Binding a hemerythrin-like domain-containing protein at this site means gripping a largely helical surface crowded with carboxylates and histidines, with only scattered hydrophobic side chains. Polar groups that give up water on binding need new partners, and an antibody has to supply them while also matching the shape of the helices.

Target sequence: MNVFEALRQDHDVQRELLEQLADTSGDEQVRRQGFAKLKTELTEHAAAEEKHFYAHLMQHEQTQDKARHSVAEHHDIDECIEQLEKTDYSSPQWLQLFKELQHLVSHHLEEEEQEVFQMGGKVLTDQQKEDLGSQYRNDMEKRRSA

Starting antibody Fv: VH: EVQLVESGGGLVKPGGSLKLSCTASGFTLRKYHLSWVRQTPEKRLEWVAFILYGGIFQYYPDTVKGRFTISRDNAENTLYLQMSSLKSEDTAIYYCARHFYSSFAYWGLGTTLTVSS VL: DIQMTQSPSSLSASLGGRVTITCKASQDINEDLAWYQHKPGKGPRLLIHYTNRLHPGIPSRFSGSGSGRDYSFSISNLEPEDVATYYCLQWHFTYSFGAGTKLELK

Backbone model:
């Protein structure tokens, strides 16, 4: 499995969790449990993606501005997660902020899959794509079991 | 309260150098992306430098690349812009800005650089 | 570089009225667009981010819309404090501003 396939698989997990949580109305326990799982997926994916994928893209002039942009968006997502944690989970304000998170993540994933991965494919060899995919998957297994 | 205060502007001859400072209060500078943005005499706004949260990556437009350096001192909660090989087109009011998501949300009042012979 | 063409360069409108400002990008910017208000002697003020999302504390009489290359910003129920210059910003992988629109009241 190359790095793009591995990243897309985890993106689909994130999309599913986002959709499930957006379809809630005031159930604090459902929101707490689902959001904790979503937070872990988003933050560990971002860290592993930066370590194994974006670190390589930043070495190439063709891709470094896209890598910088995507890493900045990871931080924007982290800031939104922090605000959700400080908001009353049973409130309508929580759902409003959660839909902001859903927008940020969806926009970020679309940019990665439609623009960043395409340019990444031009600067990485087939061997690099396979090696980075294995490194990313191994790292995510460790992060998910910790 | 989030506040950003720029200082260090002045009059410089072409080819000269100047270092601007931006002191932050009400937030931890290390946690945020930061930028310098300038307003020209023609009232155009131009981004001139970006530093990633944590401080390890910097990014510049081609117009200043190689001449300007953004840096930060997290212990002093201060952002810097080191400018060299200054040109008349660098004349502007320089703002530091803290990002909100990908846009520039919190700005200082600016400090003026004039480059003239 | 992505160029932003902002129109008009100046506006004059009546108190209580409505104005619309446009920005056109030289390429698709995927809604990566913000709107700013700038008054002399102050730093710019973020009004709207991600095309149509009000920044916290901004009144709902400010609004934005658009997609692709074509974006609009509107102010309804104009007030005296709305006298300012307004700018769009795009951040689609790099940063560029529109040239600005100076708003005056009649």
């Amino acid at each position: 499995m190359n790095v793009f396939e591995a990243l897309r698989q985890d993106h689909d997990v994130q999309r599913e969790l986002l959709e499930q949580l957006a379809d809630t109305s005031g159930d604090e326990q459902v929101r707490r449990q689902g959001f904790a799982k979503l937070k872990t997926e988003l933050t560990e994916h971002a860290a592993a993606e930066e370590k194994h994928f974006y670190a390589h893209l930043m070495q190439h002039e063709q891709t470094q501005d896209k890598a910088r942009h995507s890493v900045a968006e990871h931080h924007d997502i982290d800031e939104c997660i922090e605000q959700l944690e400080k908001t009353d989970y049973s409130s309508p304000q929580w759902l409003q902020l959660f839909k902001e998170l859903q927008h940020l993540v969806s926009h970020h994933l679309e940019e990665e899959e439609q623009e960043v991965f395409q340019m990444g494919g031009k600067v990485l060899t087939d061997q690099q794509k396979e090696d980075l995919g294995s490194q990313y998957r191994n790292d995510m297994e460790k992060r998910r079991s910790a | 309260e989030v506040q950003l205060v720029e200082s260090g502007g002045g009059l410089v001859k072409p080819g000269g150098s100047l270092k601007l400072s931006c002191t932050a209060s009400g937030f931890t500078l290390r946690k945020y992306h930061l930028s310098w943005v300038r307003q020209t005499p023609e009232k155009r706004l131009e981004w001139v430098a970006f530093i990633l949260y944590g401080g390890i990556f910097q990014y510049y437009p081609d117009t200043v690349k190689g001449r300007f350096t953004i840096s930060r001192d997290n212990a002093e909660n201060t952002l810097y812009l080191q400018m060299s090989s200054l040109k008349s087109e660098d004349t502007a009011i320089y703002y530091c800005a803290r990002h909100f998501y990908s846009s520039f949300a919190y700005w200082g009042l600016g400090t003026t650089l004039t480059v003239s012979s | 570089d992505i160029q932003m063409t902002q129109s008009p360069s100046s506006l004059s409108a009546s108190l209580g009225g409505r104005v619309t400002i446009t920005c056109k990008a030289s390429q698709d910017i995927n809604e990566d667009l913000a709107w700013y208000q700038h008054k002399p002697g102050k730093g710019p003020r973020l009004l709207i981010h991600y095309t149509n999302r009000l920044h916290p504390g901004i009144p709902s009489r400010f609004s934005g819309s658009g997609s692709g290359r074509d974006y609009s910003f509107s102010i309804s129920n104009l007030e005296p404090e709305d006298v300012a210059t307004y700018y769009c910003l795009q951040w689609h992988f790099t940063y560029s501003f529109g040239a600005g629109t100076k708003l005056e009241l009649k």

Binder residues are marked HC (heavy chain) or LC (light chain), and residues cited without a chain belong to the target. Numbering is sequential along each chain rather than following an antibody scheme. All structures and outcomes here are computed, and none comes from measured binding. Each step makes one mutation in the parent, the best design so far.

## Step 1: LC Phe93 to Ile

This CDR-L3 mutation underperforms the parent in silico. The phenylalanine lies against Lys66, His69, Glu115 and Val116, and its backbone hydrogen-bonds to Arg68. Isoleucine retains only the Lys66 contact, although neighbouring LC His92 picks up a hydrogen bond to that lysine. A short, branched side chain probably cannot span the patch that the flat ring covers. The phenylalanine stays.

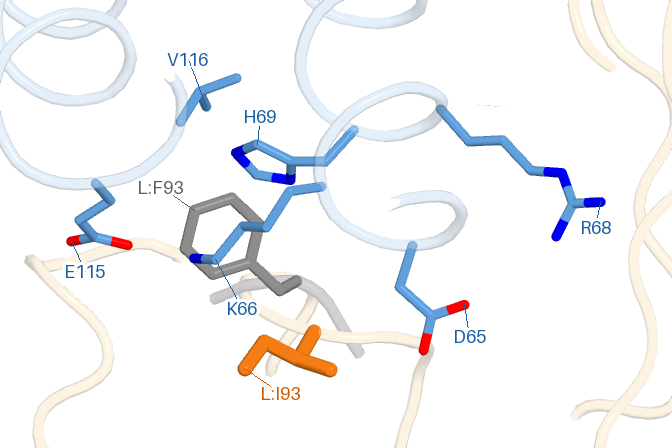
LC Phe93 to Ile, with the old side chain in gray, the new one in orange, and target residues including Lys66, His69, Glu115 and Val116 in blue. In every panel, a dashed line is a polar contact in that particular model; the text counts only contacts that most of the models share.

## Step 2: HC His33 to Gln

Glutamine at this CDR-H1 position scores above the parent and is carried forward. Both side chains rest on Ala72 and His75, but only histidine hydrogen-bonds to the Ala72 backbone. The contacts therefore do not explain the gain, though a flexible amide may fit against the helix more easily than a rigid ring.

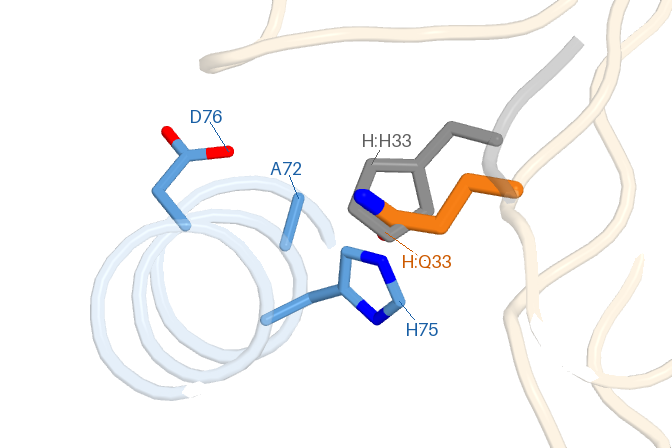
HC His33 to Gln, shown with Ala72, His75 and Asp76.

## Step 3: HC Leu52 to Ser

The mutant scores level with the parent. In CDR-H2, leucine touches Val71, whereas serine makes no lasting contact and HC Phe57 takes over at the valine. CDR-L3 also adjusts: LC Phe93 loses its hold on Lys66, Arg68 and His69, while LC Trp91 and LC His92 gain backbone hydrogen bonds to Arg68 and His69, respectively. These changes may cancel out. The leucine is retained.

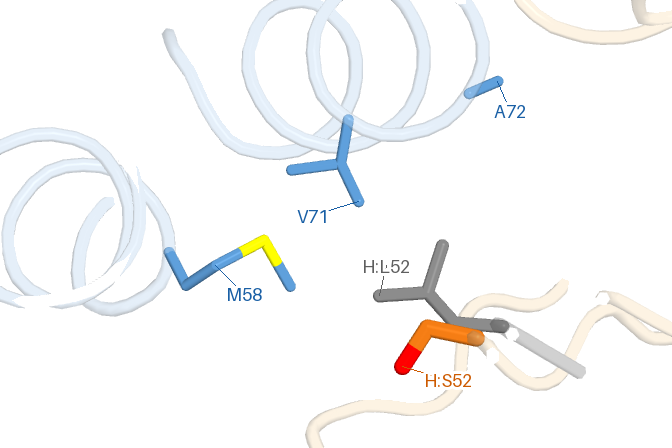
HC Leu52 to Ser, near Met58, Val71 and Ala72.

## Step 4: LC Tyr95 to Arg

Arginine here scores far below the parent and is dropped. The CDR-L3 tyrosine both hydrogen-bonds to Arg68 and lies against it, while the replacement finds no stable partner. The binder shifts on the target, separating HC Phe50 from Arg68 and breaking the hydrogen bonds from HC Tyr101 and LC Tyr50 to Asp76. A likely cause is that a positive charge now faces another where an aromatic ring used to sit.

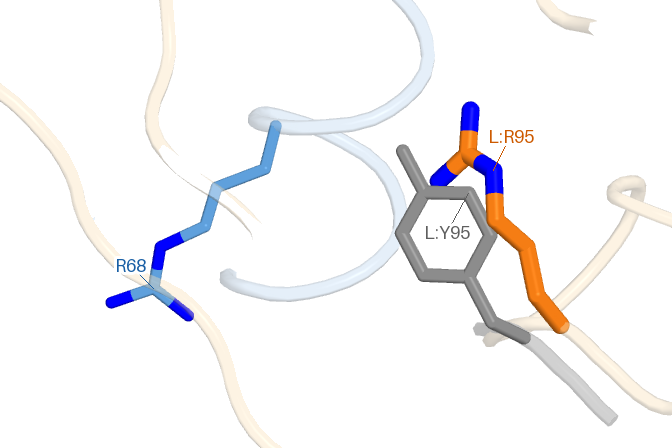
LC Tyr95 to Arg, beside Arg68.

## Step 5: LC Arg53 to Lys

The computed outcome is essentially unchanged, so the parent stands. This CDR-L2 arginine forms a salt bridge with Glu100 and a hydrogen bond to His103, packing against both. Lysine keeps the charge but holds neither residue. Those interactions apparently add little, perhaps because water competes well for them.

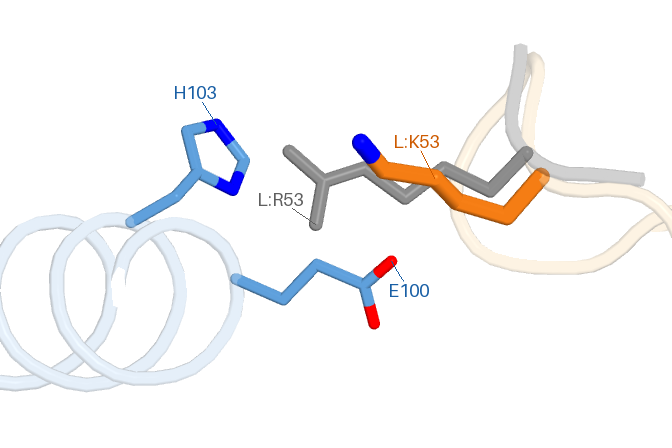
LC Arg53 to Lys, with Glu100 and His103.

## Step 6: HC Tyr101 to Arg

This CDR-H3 mutant outperforms the parent in silico and replaces it. Tyrosine sits against Asp76 and Leu104, with a backbone hydrogen bond to Asp76. Arginine preserves that bond and the Leu104 contact, and adds salt bridges to Glu79 and Glu100, a hydrogen bond to Gln83 and packing against Cys80. Its long stem and charged tip seem well matched to a hydrophobic spot flanked by acids, enough to outweigh the lost hydrogen bond between LC Tyr50 and Asp76.

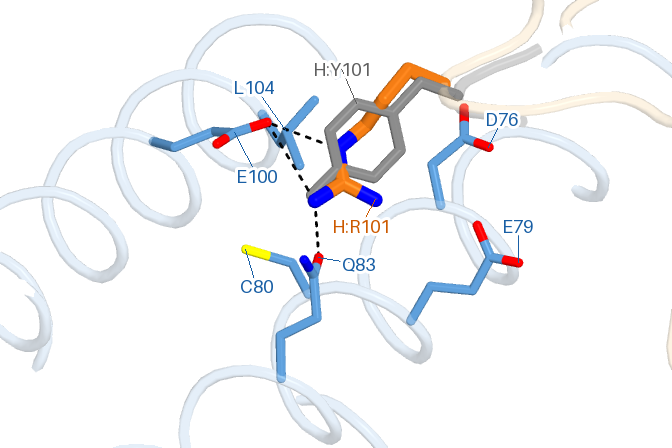
HC Tyr101 to Arg, among Asp76, Glu79, Cys80, Gln83, Glu100 and Leu104.

## Step 7: HC Phe57 to Ser

Serine scores about the same as the parent and is not adopted. The CDR-H2 ring covers Met58 and Arg68, and serine engages neither. Elsewhere, LC Thr94 replaces HC Tyr59 against Asp65, and LC Asn30 loses a hydrogen bond to Glu111. The ring's packing looks dispensable in this background.

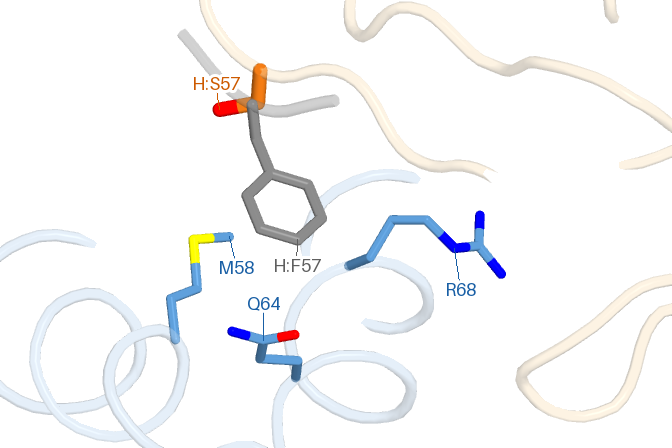
HC Phe57 to Ser, near Met58, Gln64 and Arg68.

## Step 8: LC Trp91 to Arg

The mutation scores above the parent and is kept. Either residue at this CDR-L3 position hydrogen-bonds to His69 through its backbone, so direct contacts do not account for the difference. One possibility is that the positive charge eases repulsion between LC Asp32 and the nearby acids Glu73 and Glu111, although no salt bridge appears.

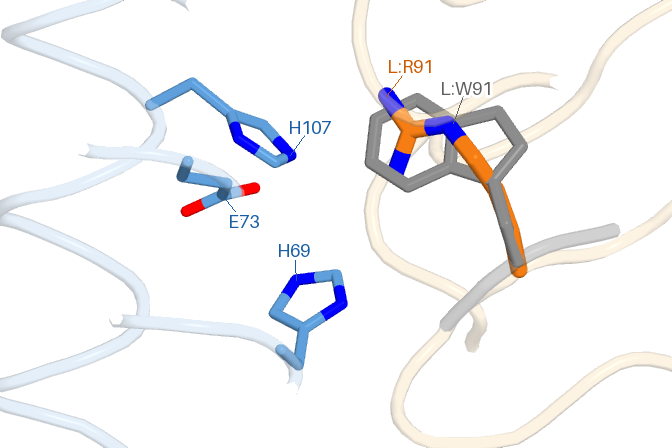
LC Trp91 to Arg, with His69, Glu73 and His107.

## Step 9: HC Thr28 to Asp

There is no appreciable change in silico. Neither side chain at this CDR-H1 position makes a lasting contact, and the added negative charge is presumably too far from the target's acids to matter. The threonine remains.

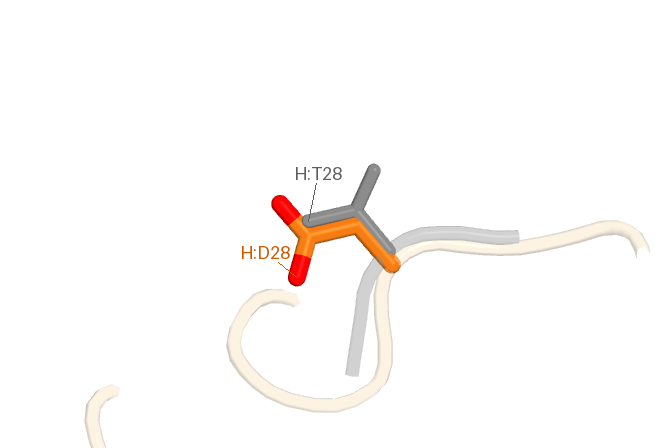
HC Thr28 to Asp, with no target residue close enough to be drawn.

## Step 10: HC Gly55 to Leu

Leucine roughly ties with the parent and is set aside. Like the glycine, it stays clear of the target, while its CDR-H2 neighbour HC Phe57 loses contact with Gln64. Extra hydrophobic bulk seems to offer nothing without a surface to cover.

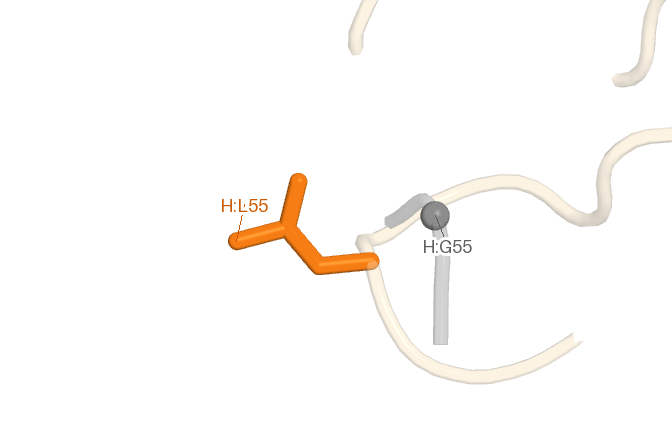
HC Gly55 to Leu, which has no target residue within drawing range.

## Step 11: LC Phe93 to Leu

This mutant scores below the parent, which keeps its phenylalanine. The ring now spans Asp65, Lys66, His69, Glu115 and Val116, with backbone hydrogen bonds to Arg68 and His69. Leucine touches only Asp65. LC His92 again gains a hydrogen bond to Lys66, and HC Phe57 leaves Gln64. Together with isoleucine, this suggests that the patch needs a broad ring and that hydrophobicity alone is insufficient.

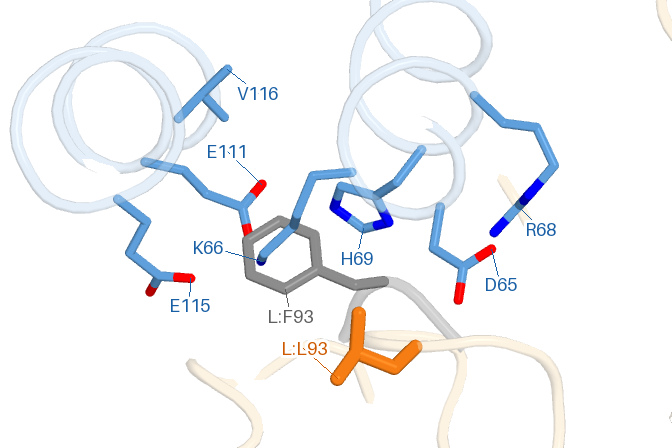
LC Phe93 to Leu, shown with Asp65, Lys66, Arg68, His69, Glu115 and Val116.

## Step 12: HC Arg101 to His

Histidine underperforms the parent by a wide margin in silico, so the arginine stays. Much like the original tyrosine, it packs against Asp76 and Leu104 and keeps the backbone hydrogen bond to Asp76. The links to Glu79, Glu100 and Gln83 disappear, and a new hydrogen bond from LC Arg53 to His103 does not compensate. Shorter and mostly neutral, histidine probably lacks both the reach and the charge that this spot favors.

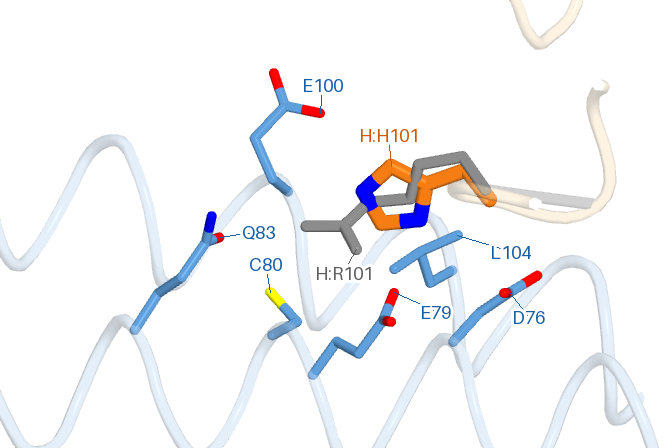
HC Arg101 to His, among Asp76, Glu79, Gln83, Glu100 and Leu104.

## Step 13: LC Asn30 to Gln

The longer amide scores below the parent and is discarded. In CDR-L1, asparagine hydrogen-bonds to His107 through both backbone and side chain. Glutamine gives these up for a hydrogen bond to Glu115. Because the functional group is the same, the extra methylene most likely spoils the geometry at His107.

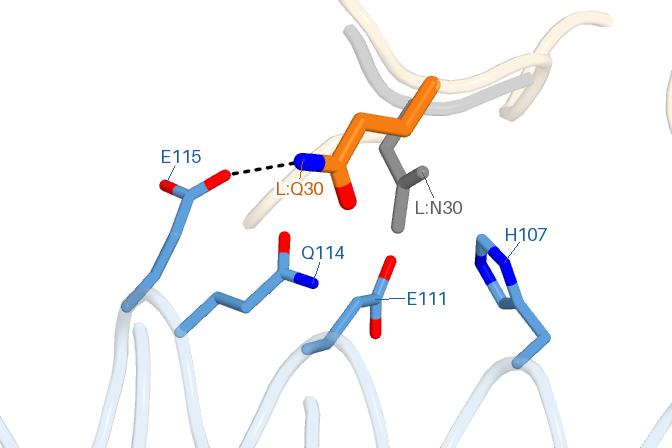
LC Asn30 to Gln, near His107, Glu111 and Glu115.

## Step 14: LC Arg91 to Ser

Serine falls far below the parent in silico and is not kept. The backbone hydrogen bond to His69 fades to a glancing contact, and LC Phe93 loses its packing on Lys66 and His69 and its backbone bond to Arg68. HC Arg101 gains a hydrogen bond to the Asp76 backbone, without rescuing the outcome. Since tryptophan and arginine both hold His69, a large side chain may brace CDR-L3, with positive charge as a further benefit.

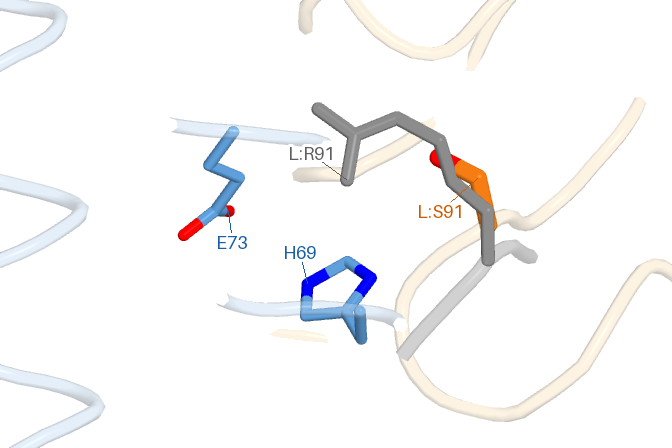
LC Arg91 to Ser, beside His69 and Glu73.

## What this target wants

The best design carries HC His33 to Gln, HC Tyr101 to Arg and LC Trp91 to Arg. It scores far above the starting antibody, and its interface is predicted with confidence.

Final sequence: VH: EVQLVESGGGLVKPGGSLKLSCTASGFTLRKYQLSWVRQTPEKRLEWVAFILYGGIFQYYPDTVKGRFTISRDNAENTLYLQMSSLKSEDTAIYYCARHFRSSFAYWGLGTTLTVSS VL: DIQMTQSPSSLSASLGGRVTITCKASQDINEDLAWYQHKPGKGPRLLIHYTNRLHPGIPSRFSGSGSGRDYSFSISNLEPEDVATYYCLQRHFTYSFGAGTKLELK

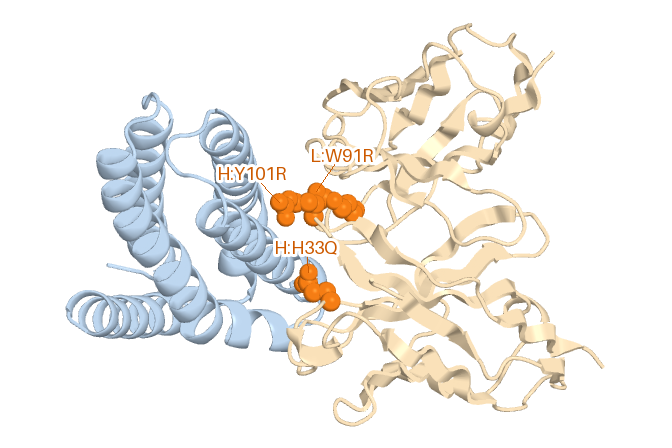
The whole final complex, with the target in pale blue, the binder in pale orange and the side chains that differ from the start as orange spheres.

The predictions favor a long, positive side chain at HC 101, reaching Glu79 and Glu100 while covering Leu104. In CDR-L3 they favor arginine at LC 91, phenylalanine at LC 93 across the patch from Lys66 to Val116, and tyrosine at LC 95 against Arg68. A short amide suits LC 30 beside His107, and glutamine is preferred to histidine at HC 33, for reasons that remain unclear.

HC 28, HC 52, HC 55, HC 57 and LC 53 each tolerate the mutation tried, so even a visible contact can be expendable. The predictions argue against aliphatic replacements at LC 93, a small residue at LC 91, histidine at HC 101 and a longer amide at LC 30. Positive charge is favored where it approaches the target's acids, and is best avoided at LC 95, where it faces Arg68.